# Fitting a helical minibinder to L-rhamnose mutarotase

The binder covered a largely helical surface of bacterial L-rhamnose mutarotase, where several alanines and a methionine formed a nonpolar patch bordered by polar and charged side chains. No binding was measured here; every structure and effect was predicted.

Target sequence: MTKRYTMALDLKDDPTLIAEYEKFHQAVWPEIQKSIKDAGIEVMEIYRWENRLFMIMETTEDFSFEKKAAMDAANPKVREWEDLMWTYQQGLPGVPEGEKWQVMNKIFEL

Starting binder, 68 residues: NEEEIKKTKKKLKRFKKELKKFRKILKKAKKEPDTPRNRKAIRAIEKYIKQLKRKIKKLEKKLAKLQQ

Folding the sequences together gives this model.
Amino acid sequence: MTKRYTMALDLKDDPTLIAEYEKFHQAVWPEIQKSIKDAGIEVMEIYRWENRLFMIMETTEDFSFEKKAAMDAANPKVREWEDLMWTYQQGLPGVPEGEKWQVMNKIFEL
Amino acid sequence: NEEEIKKTKKKLKRFKKELKKFRKILKKAKKEPDTPRNRKAIRAIEKYIKQLKRKIKKLEKKLAKLQQ
């Protein structure tokens, strides 16, 4: 049985930076793709509206955000990628400094 | 019963190996400069280690019950 998560984050509201962010996602570094798969993430999709991002993830049952965070902390390439991405990203209003993607609550299901 | 004991022992060995790995990773992380980023990384590794310990404890109890 897979698990599904939805998350939100903003980009800095600059058309040039947004275009660069999207360009990086046309050719995500292979090491980053491997790290995502190794953590048990089977589907990852990122959508944009203006400067707002929305991510959908589907994961294996043994996935946890704690496991992913621990693996990322031990992976220099992930740290490098996350630093690069942060130059384009910004936290949502009201979120503590340095926090990135926020897990969203489901409020309706048909 | 003998197959379930084998499965449980295999999972236990895998989780203990992973725990040892992440204890080394924690040691390494604690040697890094004291920054907000590194403190967040340490907390994440500690939380995962705690999860592994809980899984190991549950599997040890399960194994003991199977071997009664």

Each mutant was made from, and compared with, the best design so far, called the template.

## The nonpolar patch and its border

The first replacement, F22->V, altered a phenylalanine in binder helix 1 that rested on target A70 and M71. The substitution was predicted to be roughly neutral for affinity, and the template was retained. Valine only grazed A70, while binder R37 lost a hydrogen bond to the backbone of target R79 and binder A44 left target A69. The ring appeared dispensable.

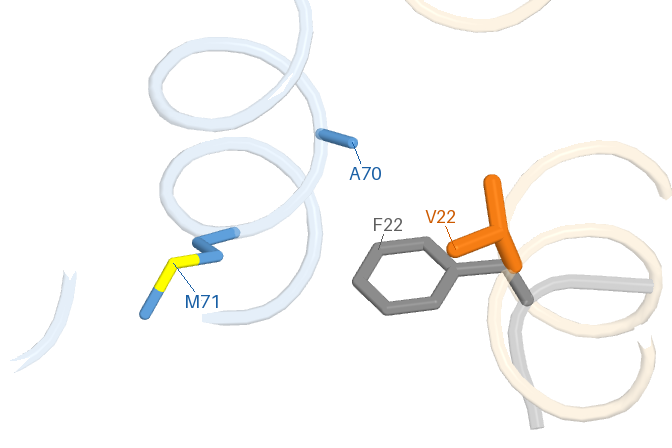
F22->V beside target A70 and M71, with the old side chain gray, the new one orange and target residues blue. Throughout, dashed lines are the polar contacts of just the one model drawn; the text follows the consensus of the predictions, so the two can differ.

A44->G removed the methyl group with which binder helix 2 touched target A69. The mutant was expected to bind more weakly than the template. It could not be placed reliably on the target, but glycine may have cost both packing and helix stability.

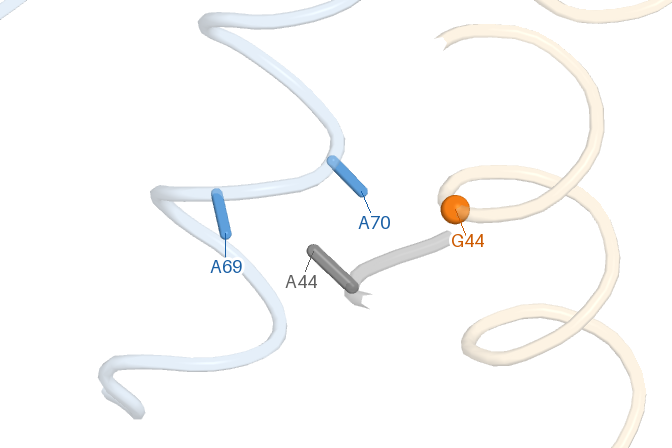
A44->G with target A69 and A70.

F22->R put a long, charged side chain in place of the ring lying on target A70 and M71. Modelled binding stayed about where it was, and the replacement was not kept. Arginine merely brushed both residues, binder I25 lost contact with target A74, and binder R37 again lost its bond to the target backbone. The contacts did not explain this tolerance.

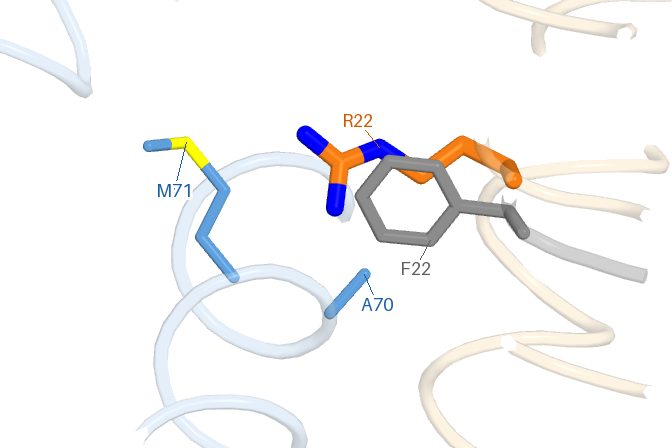
F22->R with target A70 and M71.

Q51->N shortened a helix 2 glutamine that hydrogen-bonded to target S64 and E66 and also lay against E66. The swap left a weaker predicted binder. No dependable pose emerged; with one methylene fewer, the amide perhaps fell short of its partners.

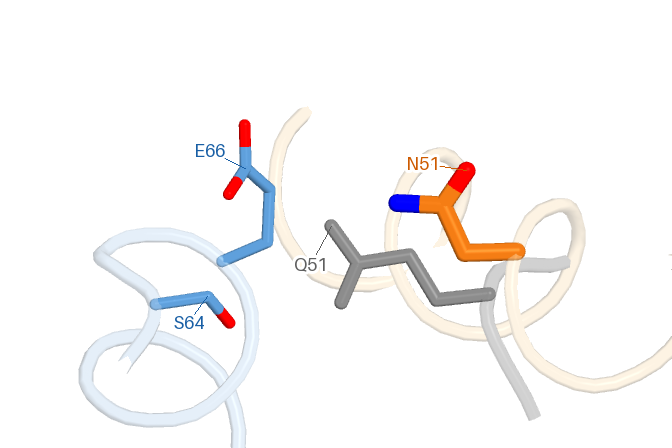
Q51->N with target S64 and E66.

Y48->D replaced the helix 2 tyrosine that lay across target E66, K67 and A70. Computed affinity decreased sharply. The pose was uncertain, but aspartate presumably gave up a broad packing surface while bringing negative charge near E66.

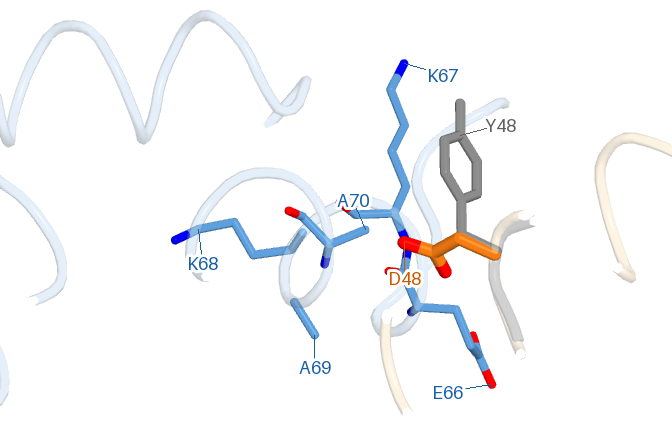
Y48->D laid onto the template's pose, with target E66, K67, K68, A69 and A70.

A41->L enlarged a helix 2 alanine that only just reached target A73. With leucine in place, the target was predicted to be engaged less well than by the template. Without a trustworthy model of the complex, the cause remained open.

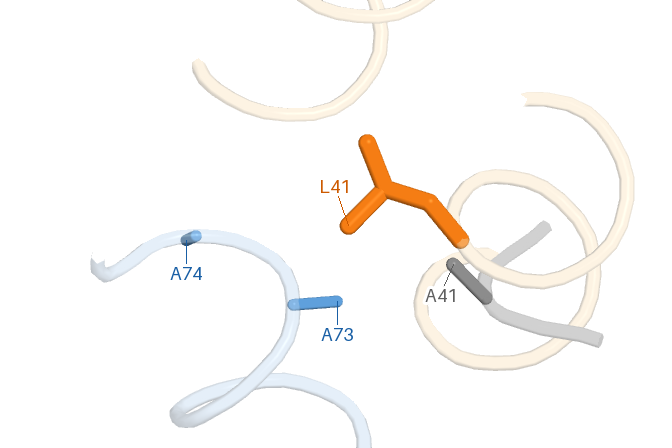
A41->L with target A73 and A74.

Y48->N exchanged the ring covering target E66, K67 and A70 for a small, neutral amide. The substitution greatly reduced predicted affinity and gave no reliable pose. Because asparagine is uncharged, repulsion alone seemed unlikely to explain the aspartate result; the loss of the ring was common to both.

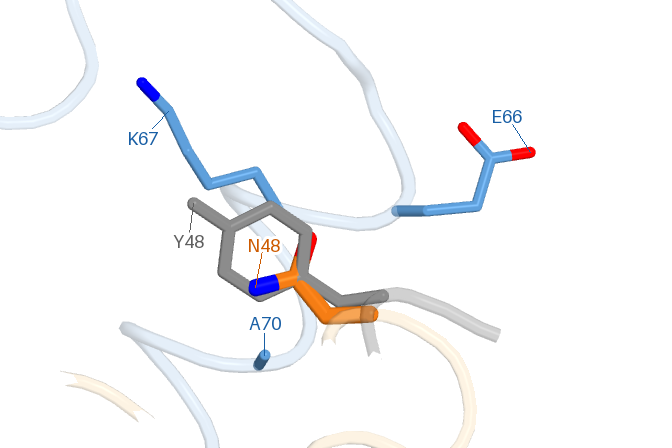
Y48->N with target E66, K67 and A70.

Y48->H offered those same target residues a smaller, more polar aromatic ring. This mutant was expected to show weaker binding than the template, though the loss was less severe than with aspartate or asparagine. Its placement was uncertain, but histidine may have supplied part of the tyrosine's packing.

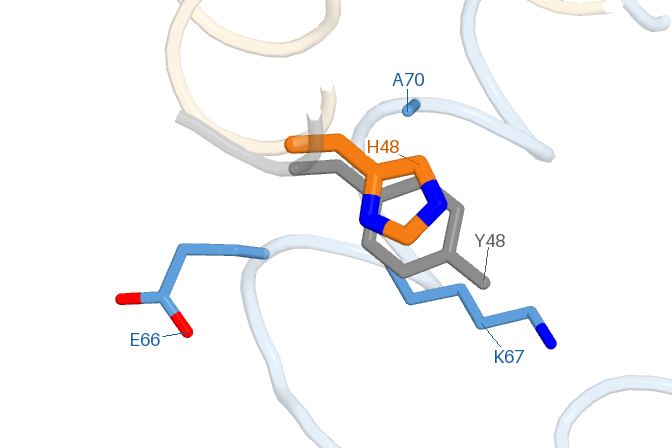
Y48->H with target E66, K67 and A70.

Q51->Y placed an aromatic ring where glutamine had bonded to target S64 and E66. Modelled binding got worse. Tyrosine scarcely reached S64 and made neither hydrogen bond. Together with the asparagine mutant, this suggested that the site needed both the reach and the amide of glutamine.

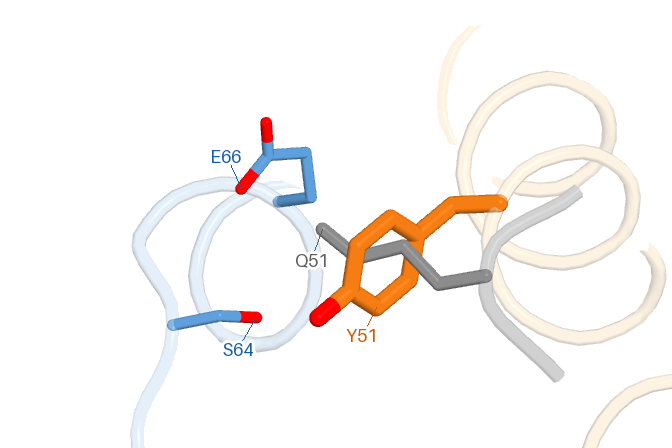
Q51->Y with target S64 and E66.

F22->L substituted a branched hydrocarbon for the ring on target A70 and M71. Swapping in leucine made the binder weaker in the prediction, with no well-defined pose. Since valine and arginine had been tolerated, neither size nor hydrophobicity offered a simple explanation. The starting design was still the template.

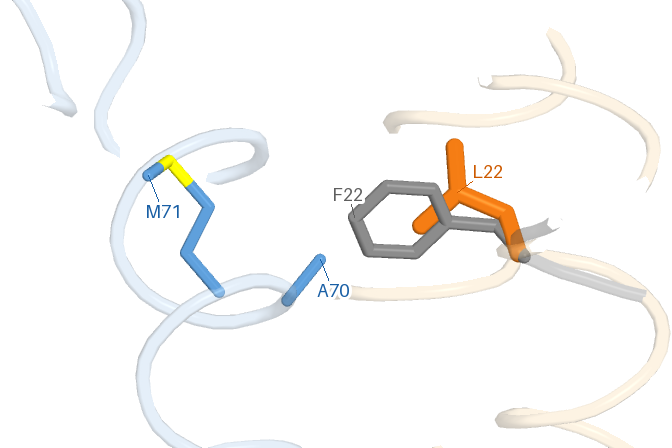
F22->L with target A70 and M71.

## The charged side chains around the patch

R37->S shortened a helix 2 arginine that formed a salt bridge with target D83, leaned on target R79 and hydrogen-bonded to its backbone, bringing the two positive side chains close. Predicted affinity increased, and the mutant became the template. Serine hydrogen-bonded to R79. Elsewhere, binder E18 gained a salt bridge with target K67, and binder F22 lost contact with target M71. Relief of charge repulsion, perhaps helped by the new bridge, plausibly outweighed the contacts surrendered.

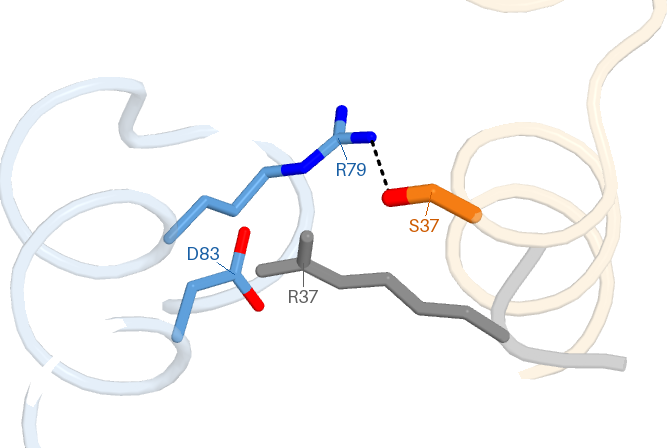
R37->S with target R79 and D83.

E18->D trimmed the helix 1 glutamate that now lay against target K67 and paired with its charge. With aspartate in place, the target was predicted to be engaged better, and this mutant became the template, carrying S37 with it. Aspartate kept the salt bridge without the packing, and binder F22 regained target M71. The shorter acid may have let helix 1 sit more favorably on the patch.

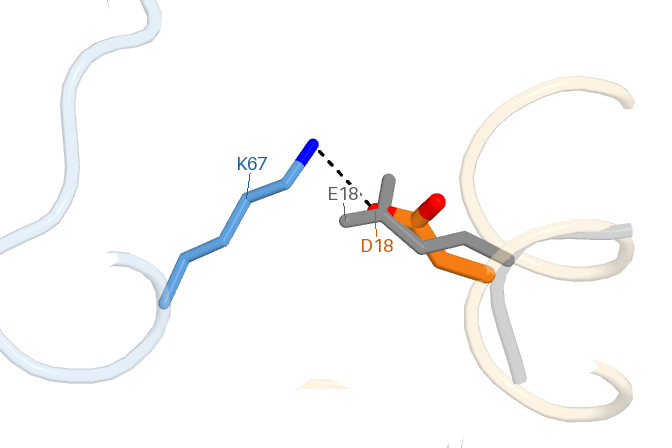
E18->D with target K67.

## The face of binder helix 2

Y48->Q replaced the tyrosine, still lying on target E66, K67 and A70, with a flexible amide. The substitution reduced computed affinity by a large margin. No reliable complex was obtained; apparently a longer amide could no more stand in for the ring than asparagine could.

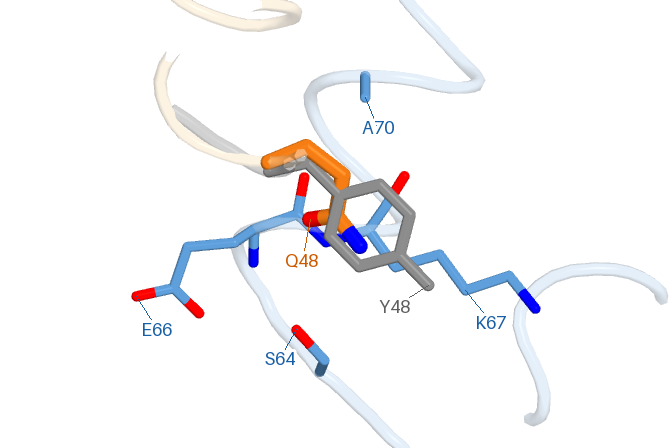
Y48->Q laid onto the template's pose, with target S64, E66, K67 and A70.

A41->S added a hydroxyl to an alanine that, in this template, sat against target A73. The mutant was expected to bind more weakly than the template. Serine nevertheless kept that contact and added a hydrogen bond to target R79. The bond may not have repaid the cost of stripping water from the hydroxyl, or serine's lower helix propensity.

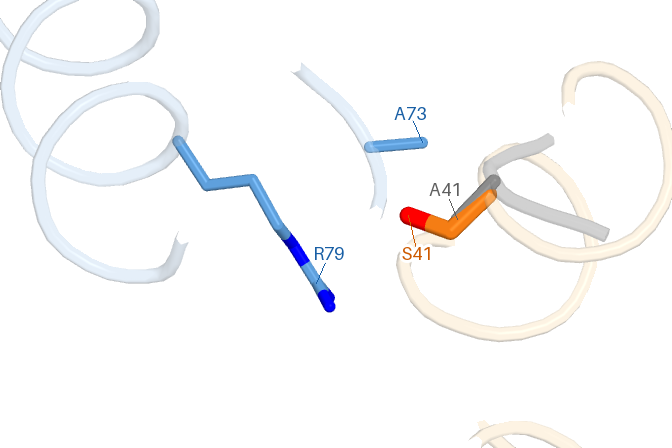
A41->S with target A73 and R79.

A41->K put a long, positive side chain in place of the same methyl on target A73. Modelled binding stayed about level, and the template was unchanged. Lysine still touched A73. Binder K11 gained a salt bridge with target E61 and binder F15 met target D62, whereas binder N38 lost its hydrogen bond to target R79 and binder I45 left target A70 and A73. These gains and losses possibly cancelled, and bulk alone seemed not to explain the leucine result.

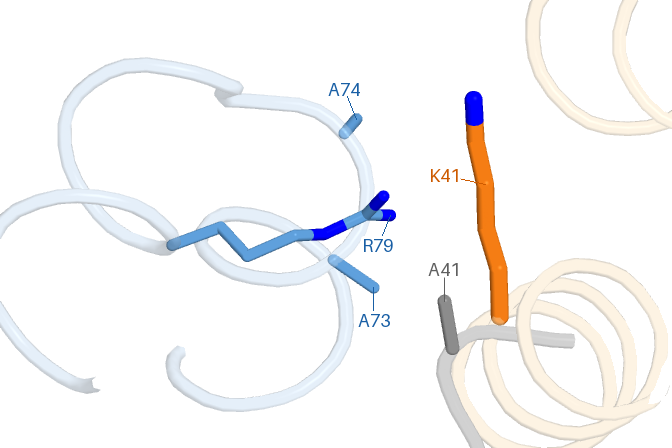
A41->K with target A73, A74 and R79.

Y48->E exchanged the ring over target E66, K67 and A70 for the longer of the two acids. The swap left a far weaker predicted binder, whose position could not be assigned with confidence. Lost packing was again the likely cause, possibly compounded by repulsion from E66.

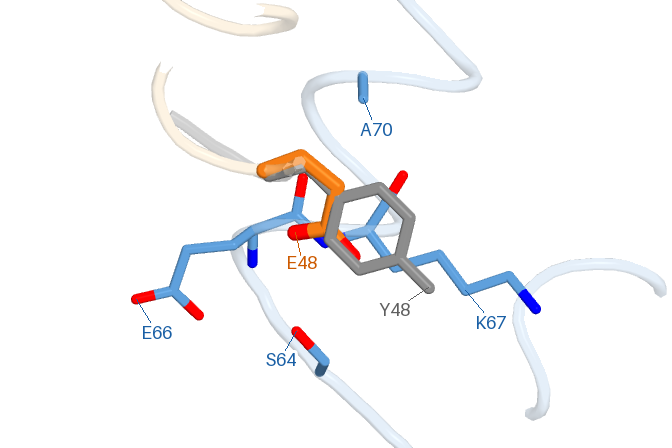
Y48->E laid onto the template's pose, with target S64, E66, K67 and A70.

Y48->H was repeated in the template carrying S37 and D18, where tyrosine covered the same target residues. Predicted affinity fell steeply. Histidine still lay on target E66, K67 and A70, but binder Q51 lost its hydrogen bonds to target S64 and E66. Tyrosine may therefore have helped to position the glutamine one helical turn away.

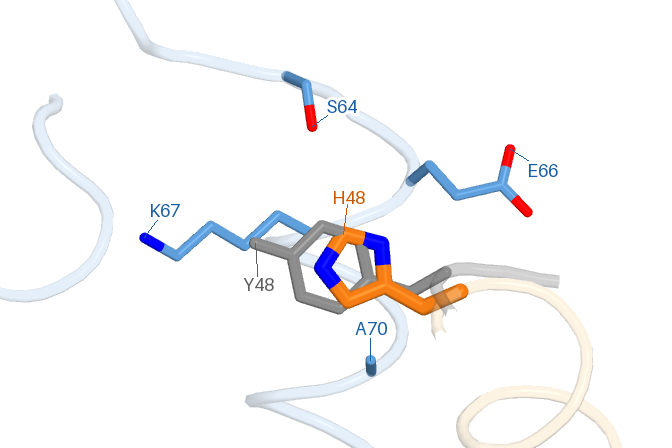
Y48->H with target S64, E66, K67 and A70.

A44->E introduced an acid where alanine had touched target A69. With glutamate in place, modelled engagement of the target was poorer than with the template. The side chain met target A73 instead, and binder Q51 again lost its bonds to target S64 and E66. Considered alongside glycine, this suggested that a methyl group suited the spacing between the helices.

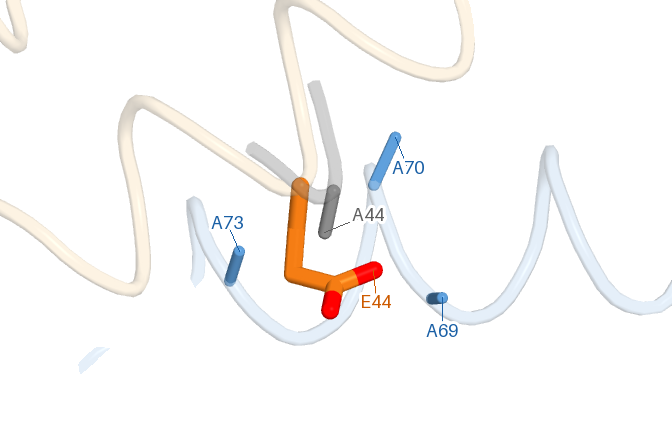
A44->E with target A69, A70 and A73.

## The interface as a whole

The best design combined R37->S and E18->D and was predicted to bind far better than the starting design.

Final sequence: NEEEIKKTKKKLKRFKKDLKKFRKILKKAKKEPDTPSNRKAIRAIEKYIKQLKRKIKKLEKKLAKLQQ

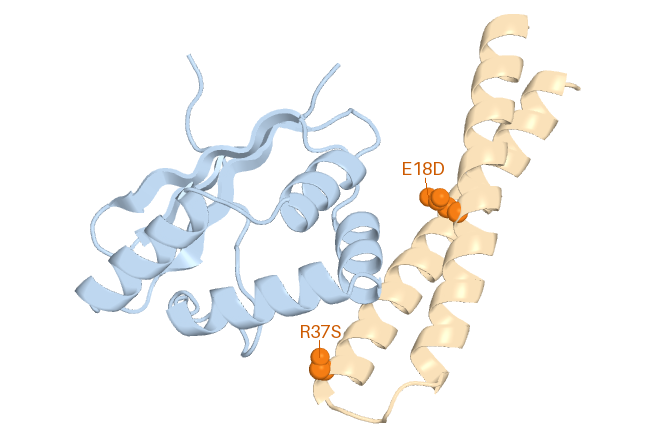
The final complex, with the target pale blue, the binder pale orange and the changed side chains, D18 and S37, as orange spheres.

The predictions favored an interface carried mainly by binder helix 2, with tyrosine at 48 across target E66, K67 and A70, glutamine at 51 bonding to target S64 and E66, and alanine at 44 against target A69. Binder F22, I25, A41 and I45 covered the rest of the nonpolar patch. Position 22 tolerated valine or arginine and position 41 lysine, without predicted gain.

Around the patch, the predictions favored a small, neutral hydrogen-bonding residue at binder position 37 beside target R79, and a short acid at 18 facing target K67. Binder N38 also bonded to R79, and binder R14 paired with target D62, though neither was varied. The predictions argued against arginine at 37, smaller polar or acidic residues at 48, asparagine or tyrosine at 51, glycine or glutamate at 44, leucine at 22 or 41, and serine at 41.